# Designing a nanobody against an acylphosphatase

Target, an acylphosphatase from Selenomonadaceae: MSTVIRRYACAEGRVQGVGFRMFVRQQAVMRDITGWVKNMSDGTVTMELQGAADAVEAAFDAMRAGNMFIRVDHLTIEERALLDGERSFDVRY

Starting nanobody, numbered sequentially along the chain: QVQLVESGGGLVQAGGSLRLSCAASGFIDGFYIAAWYRQAPGKEREWVAAIQNDDSLTKYADSVKGRFTISRDNAKNTVYLQMNSLKPEDTAVYYCYVEDGGKYWGQGTQVTVSA

This is the structural model for those sequences.
């Protein structure tokens, strides 16, 4: 049984205008992760992911792998306190 | 669950054109990435072109740049590959690929370009 964790992350690289937020949402939904993802004015993408520890790590591994359009050069990860009652993964603007 | 059906393949003379279609079935909340791959006899499957949800985000293999155009019609849940100035070396089975969290392949459509 995997412990539920919450992580904040900041992604740098070719991560805006390349479908990255939708990619992150899809990775989260398939793994029962809740949280949010948002483009920042400095060109980075920030997010919070809450779910089983192994699911959250798998989502980050998928982001590091990227795809034909997405290139994550750096992913800064910080711990966060759990949120009660969060039931979705939202793309924020 | 996405199922993909390619069509539009056939026999064409060098210099000619074909338009391939890839119709997606089932419920799709938009294509995340759609791509075309091809496999010539005796060769490994190779990537040809890709398009993301926004039609302005496209990429092409060097061997097809300027000759092939990938596009999509979201109302029809269909991805296209317009192939112009075809060469015999474009002969292959062409496969549609979609990635939306899962990875889906079509069955392929044969394109044969005669000299």
């Amino acid at each position: 049984m995997s412990t539920v964790i919450r992580r904040y992350a900041c992604a740098e690289g070719r991560v805006q205008g390349v479908g990255f937020r939708m990619f992150v949402r899809q990775q989260a939904v398939m793994r029962d992760i809740t949280g949010w993802v948002k483009n920042m004015s400095d060109g980075t993408v920030t997010m919070e992911l809450q779910g089983a520890a192994d699911a959250v790590e798998a989502a980050f591994d998928a982001m590091r792998a990227g795809n034909m359009f997405i290139r994550v050069d750096h992913l800064t990860i910080e711990e966060r306190a759990l949120l009660d009652g969060e039931r979705s993964f939202d793309v924020r603007y | 669950q996405v199922q993909l059906v390619e069509s539009g393949g056939g026999l064409v003379q060098a210099g000619g054109s074909l338009r391939l279609s890839c119709a997606a079935s089932g419920f799709i909340d938009g294509f995340y990435i759609a791509a075309w791959y091809r496999q010539a006899p005796g060769k490994e499957r190779e990537w040809v072109a890709a398009i993301q949800n926004d039609d302005s985000l496209t990429k092409y293999a060097d061997s097809v740049k300027g000759r092939f155009t990938i596009s999509r019609d979201n109302a029809k849940n269909t991805v296209y590959l317009q192939m112009n100035s075809l060469k015999p070396e474009d002969t292959a089975v062409y496969y549609c690929y979609v990635e939306d969290g899962g990875k889906y392949w079509g069955q392929g459509t044969q394109v044969t370009v005669s000299a």

All structures and binding effects described here are computed rather than measured.

## CDR1 and CDR2 at the target surface

What does Q52→L, in the nanobody's CDR2, do to binding?

Result: Predicted affinity is about the same. Q52 hydrogen-bonds to the backbone of target V18 and rests against target F69. Leucine cannot make that bond but lies against both residues, so nonpolar contact may make up for the loss. Binder Y32 also trades its bonds to the target backbone for one to N67. The starting sequence remains the working design.

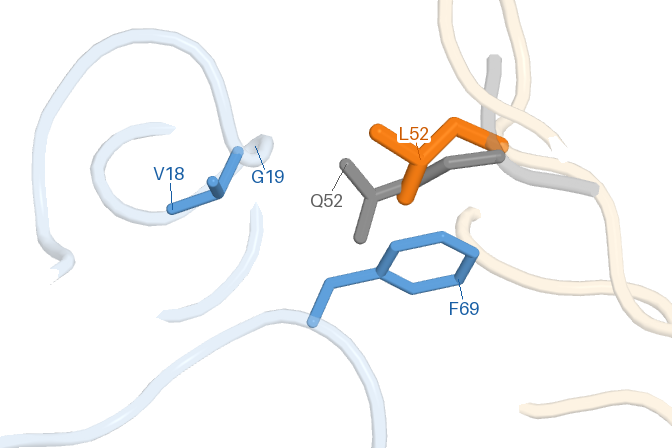
Q52→L near target V18, G19 and F69, with the old side chain gray, the new one orange and target residues blue. In every panel, a dashed line is a polar contact in that particular model; some don't hold up in repeat predictions, and the text doesn't count them.

How does a candidate with D29→E and Y32→W in CDR1 and T58→A in CDR2 compare?

Result: There is no clear change in predicted binding, and the mutations are not kept. Y32 touches target G19, M22, F23 and Q26 and hydrogen-bonds to the backbone of G19 and F23, while D29 and T58 have little or no contact. The candidate's placement is uncertain, so what tryptophan does there is unknown.

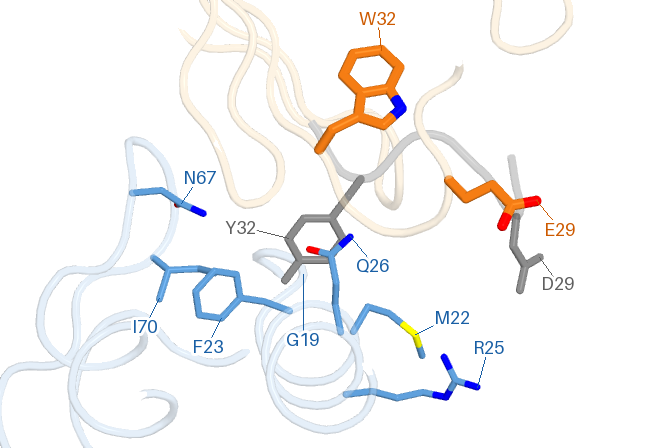
Y32→W and D29→E, with target G19, M22, F23 and Q26.

What happens with L57→N in CDR2?

Result: The mutation is predicted to weaken binding and is dropped. L57 sits against target V18 and F69, both nonpolar. A polar amide probably suits them less well, although no reliable model shows where it goes.

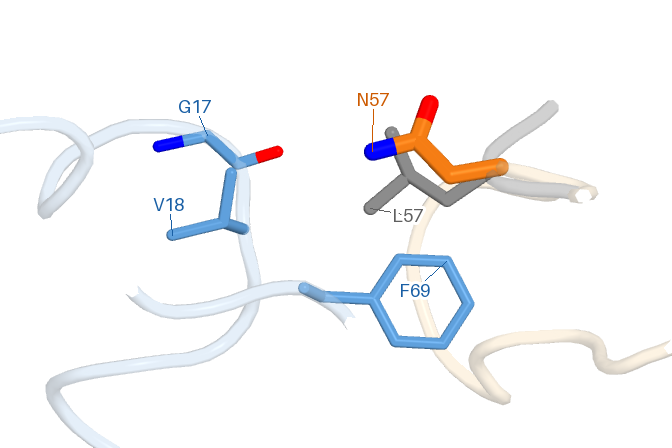
L57→N laid onto the earlier design's pose, beside target G17, V18 and F69.

How does L57→S fare at the same position?

Result: Predicted affinity is lower than the working design's, so leucine stays. Serine is small and polar, and in this sequence it may leave target V18 and F69 less well covered. Its actual contacts are unresolved.

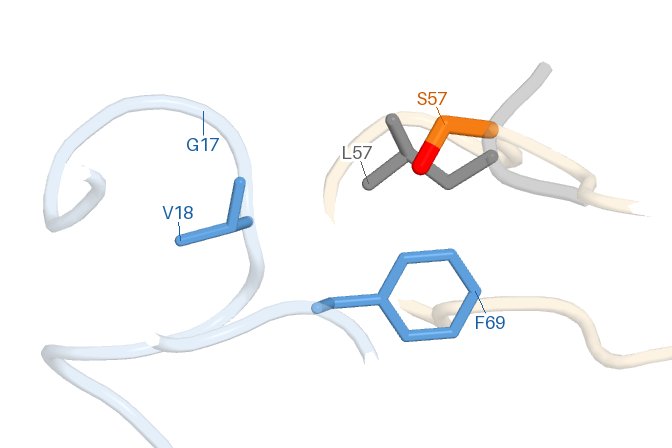
L57→S near target G17, V18 and F69.

What follows from Y32→F in CDR1, A50→Y in CDR2 and G101→S in CDR3?

Result: This combination is predicted to weaken binding and is set aside. Phenylalanine lacks the hydroxyl of Y32, and G101 only grazes target Q26 and M30. A50 fits against target M68 and F69, where tyrosine could be too bulky. With no dependable structure, none of the mutations can be singled out.

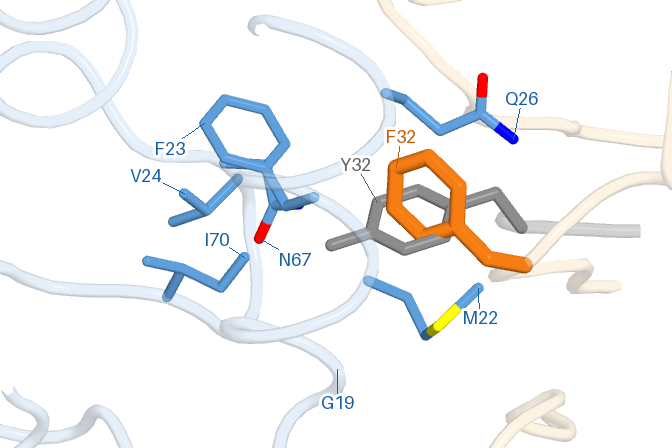
Y32→F among target G19, M22, F23 and Q26.

What is the effect of T58→N in CDR2?

Result: Predicted affinity holds roughly level, and the working design stands. T58 only brushes target F69, so there may be little contact to lose, though the candidate's own binding geometry is uncertain.

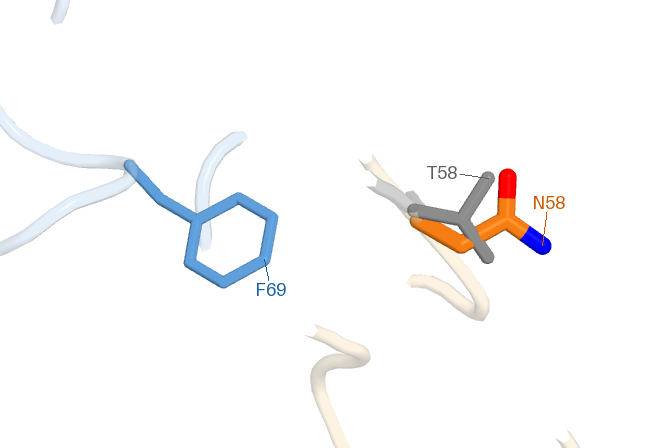
T58→N beside target F69.

How do I28→L in CDR1 and Q52→L and L57→P in CDR2 perform together?

Result: Predicted affinity falls, and the candidate is discarded. I28 has no lasting target contact, and Q52→L alone is neutral. Suspicion therefore falls on proline, which constrains the backbone and replaces the leucine against target V18 and F69. No trustworthy model confirms this.

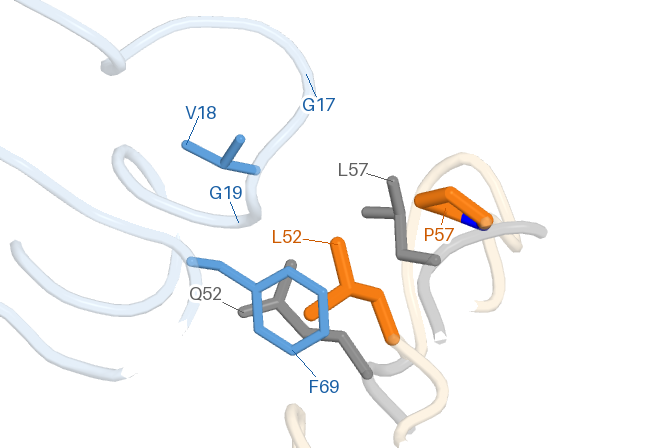
Q52→L and L57→P near target G17, V18, G19 and F69.

What does pairing Y32→Q with Q52→L do?

Result: Predicted binding is essentially unchanged, so the pair is not adopted. Q32 keeps the hydrogen bond to the backbone of target G19 and still touches F23 and Q26, but loses M22 and the bond to F23. L52 again meets target V18 and F69. An aromatic ring at binder position 32 seems dispensable here.

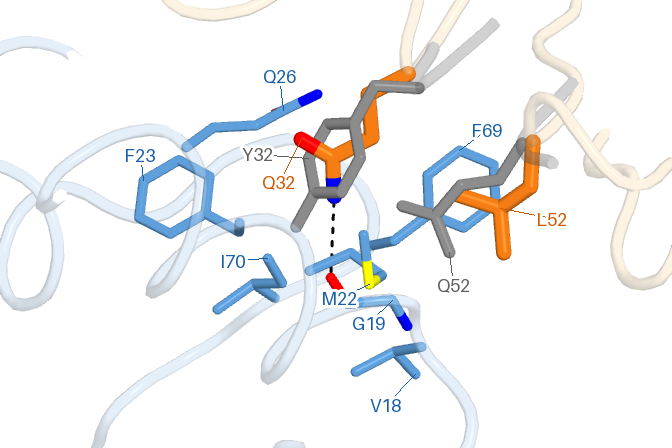
Y32→Q and Q52→L, with target V18, G19, F23, Q26 and F69.

What comes of F31→Y in CDR1 with Q52→L and D55→N in CDR2?

Result: The set is predicted to strengthen binding and becomes the working design. Neither F31 nor D55 has a stable target contact beforehand. Y31 now nestles against target G19, M22, F23 and I70, hydrogen-bonds to N67, and bonds through its own backbone to Q26. Binder Y32 gives up M22 and its bonds to the target backbone.

N55, whose amide can donate a hydrogen bond, reaches the backbone of target G17, while L52 covers V18 and F69. Since Q52→L alone is neutral, Y31 and N55 are the likelier contributors, but their effects cannot be separated.

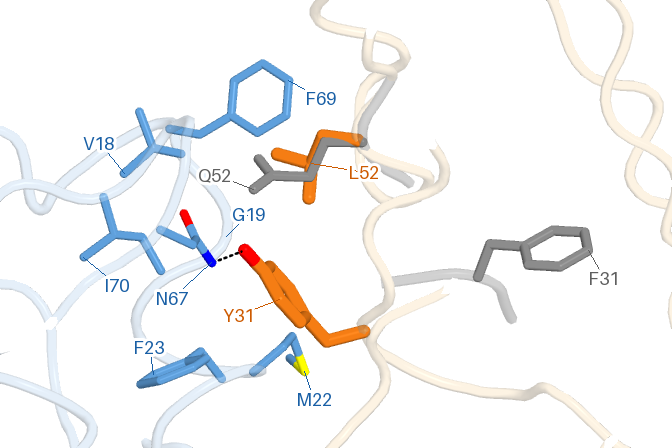
F31→Y and Q52→L, with the old binder laid onto the new pose, near target V18, G19, M22, F23, N67, F69 and I70.

## Around the target's N67–F69 loop

How does the working design respond to I33→T in CDR1, I51→T in CDR2 and E99→D in CDR3?

Result: Predicted affinity drops, and the mutations are left behind. I33 lies against target N67 and F69, whereas I51 barely reaches F69 and E99 barely reaches N67. Smaller, more polar threonine at 33 could reduce that packing, but the candidate has no settled pose and the cause remains open.

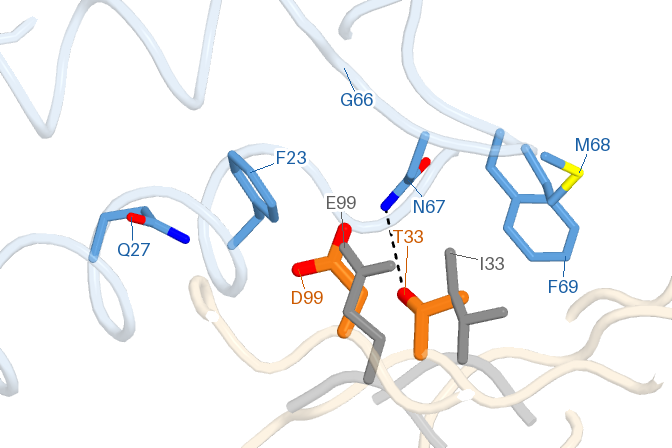
I33→T and E99→D near target N67, M68 and F69.

What about I51→V and L57→S in CDR2 with G101→T in CDR3?

Result: Predicted affinity stays about where it is, and the working design is retained. V51 remains marginal, while T101 makes fuller contact with target Q26 and M30 than glycine does. S57 touches target F69, which is now also leucine's only partner. Serine's earlier cost may be absent because position 57 no longer covers V18, or T101 may offset it.

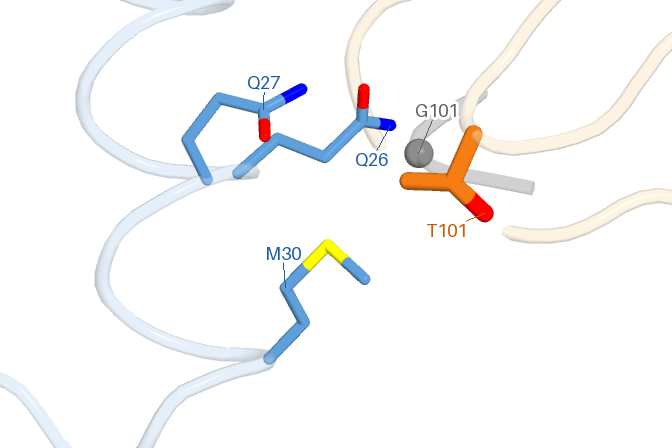
G101→T beside target Q26, Q27 and M30.

What does I33→P in CDR1 do on its own?

Result: Proline is predicted to weaken binding, so I33 stays. It removes the branched side chain that meets target N67 and F69, along with a backbone NH. Lost packing or a distorted backbone could be responsible, and the model is too uncertain to say which.

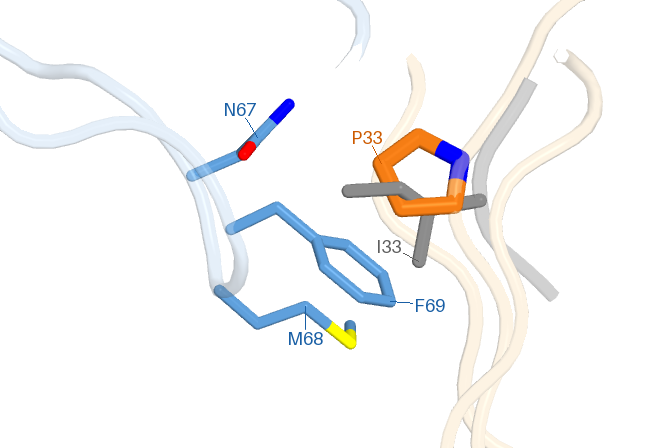
I33→P near target N67, M68 and F69.

How does D29→L in CDR1 combine with L52→A in CDR2?

Result: The pair lowers predicted affinity and is not carried forward. D29 scarcely touches target Q26, while L52 spans V18 and F69. Alanine may be too short to do the job of leucine or glutamine, though the mutations are not separated and the new contacts are unknown.

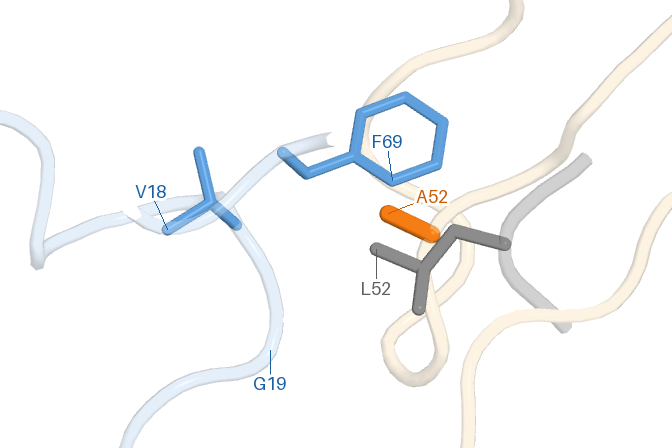
L52→A near target V18, G19 and F69.

## CDR3 and the target helix

What is the outcome of S56→D in CDR2 with D100→W in CDR3?

Result: Predicted affinity is higher, and both mutations enter the working design. Position 56 has no persistent target contact before or after. The backbone hydrogen bond from D100 to target Q26 disappears, and W100 only skims that residue. Binder D54 newly touches target G19, which hints at a shift in CDR2, but the contacts do not really explain the gain.

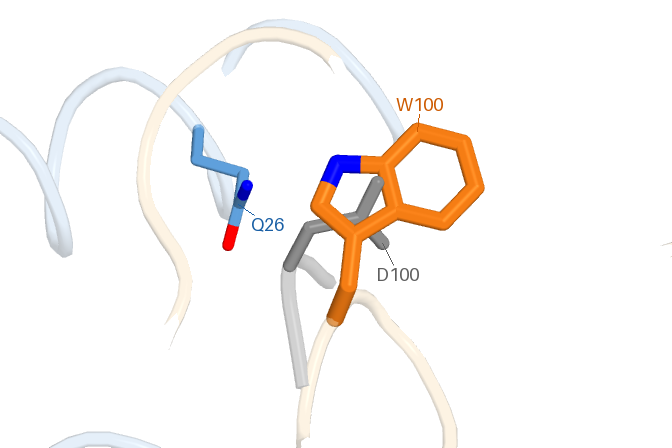
D100→W beside target Q26.

What does G101→L in CDR3 change?

Result: Leucine is predicted to strengthen binding and joins the working design. Glycine hardly reaches target Q26 and M30, whereas leucine settles against both. Its nonpolar side chain plausibly complements methionine and the aliphatic part of glutamine. Threonine reaches the same residues, but appears only alongside other mutations, so its own value is unknown.

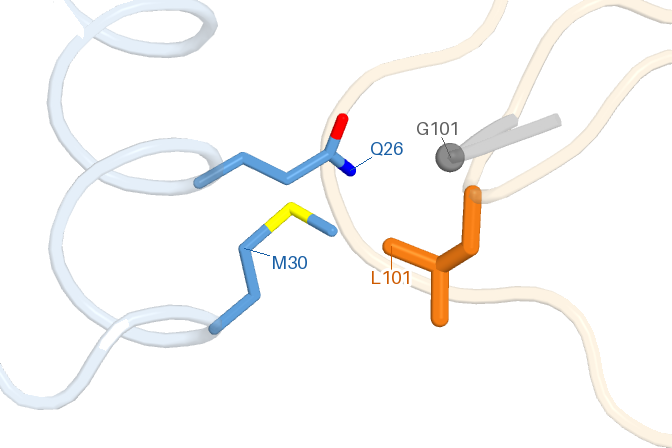
G101→L beside target Q26 and M30.

## CDR1 and CDR2 near target F69

How does a candidate with D29→F and I33→L in CDR1 and T58→W in CDR2 fare?

Result: Predicted affinity is far lower, and the working design is unchanged. F29 and W58, like their predecessors, barely meet target Q26 and F69, respectively. L33 keeps target N67 and F69 and adds M68, and binder W100 gains a hydrogen bond to Q26.

In CDR2, however, L52 loses target V18, D54 loses G19, and N55 loses its bond to the G17 backbone. Separation from this target loop may explain the decline, though no single mutation can be blamed.

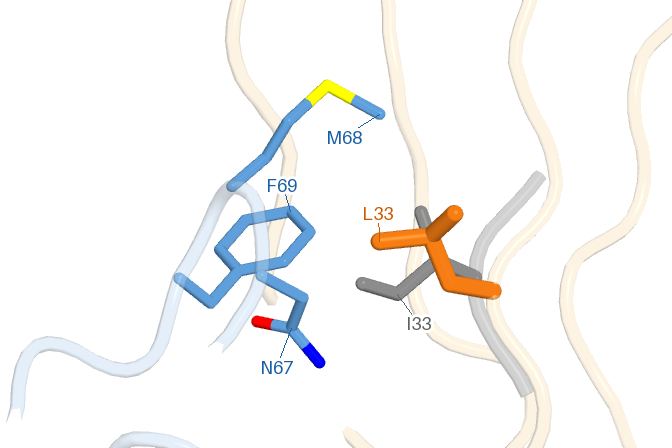
I33→L near target N67, M68 and F69.

What do I51→R and L57→F in CDR2 do together?

Result: They are predicted to weaken binding greatly and are not kept. R51, like isoleucine, is only just in touch with target F69. F57 adds target V18 to its F69 contact, and binder I33 gains M68. Yet D54 again leaves target G19, and N55 loses its bond to G17. The larger side chains may displace CDR2, at a cost the added packing does not repay.

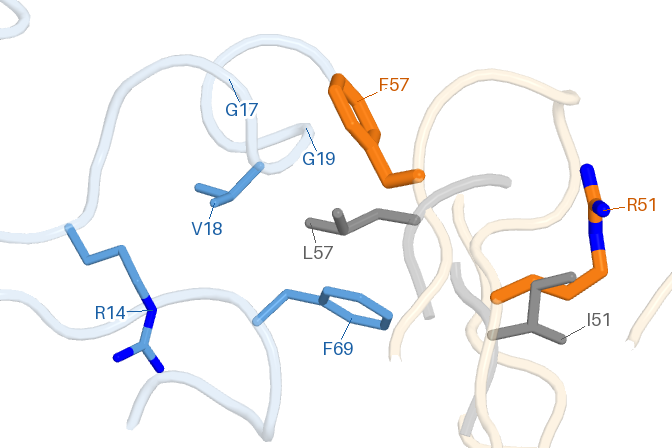
L57→F and I51→R near target R14, G17, V18, G19 and F69.

## What this target wants from a binder

The best design carries F31→Y, Q52→L, D55→N, S56→D, D100→W and G101→L. Its predicted binding is much stronger than the starting nanobody's, and its interface is modelled with moderate confidence.

Final sequence: QVQLVESGGGLVQAGGSLRLSCAASGFIDGYYIAAWYRQAPGKEREWVAAILNDNDLTKYADSVKGRFTISRDNAKNTVYLQMNSLKPEDTAVYYCYVEWLGKYWGQGTQVTVSA

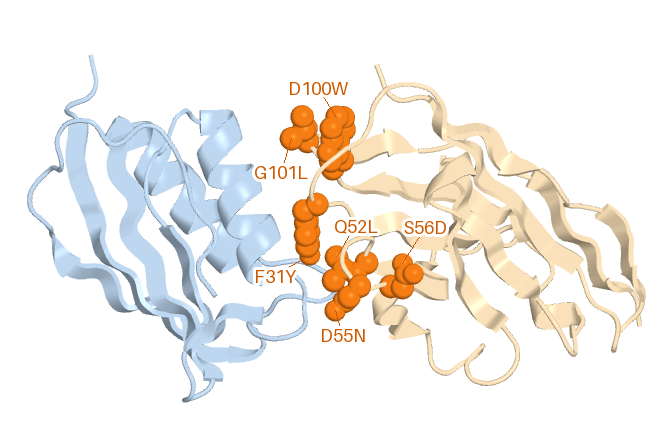
The final complex, with the target pale blue, the binder pale orange and side chains that differ from the start as orange spheres.

The predictions favor mostly nonpolar cover for target M68 and F69. Binder I33, A50, L52 and L57 surround F69, while framework W47 and A50 meet M68. K59 touches F69 and hydrogen-bonds to the M68 backbone. Leucine and glutamine both serve at 52, and the value of leucine at 57 appears to depend on the rest of the sequence.

Along the target helix, they favor tyrosine at 31, which packs against M22, F23 and Q26 while hydrogen-bonding to nearby N67. They also favor leucine at 101 against Q26 and M30, the only gain isolated to one mutation. D56 and W100 are favored as a pair, without a clear structural reason.

At the target's G17–G19 loop, the predictions favor keeping N55 bonded to the G17 backbone and D54 against G19. Both candidates with large predicted losses give up these contacts, despite gaining others. The predictions disfavor proline at 33 and, in the starting sequence, asparagine or serine at 57. More tentatively, because the mutations come in groups, they argue against shrinking 33 or 52 and against adding bulk at 50, 51, 57 or 58.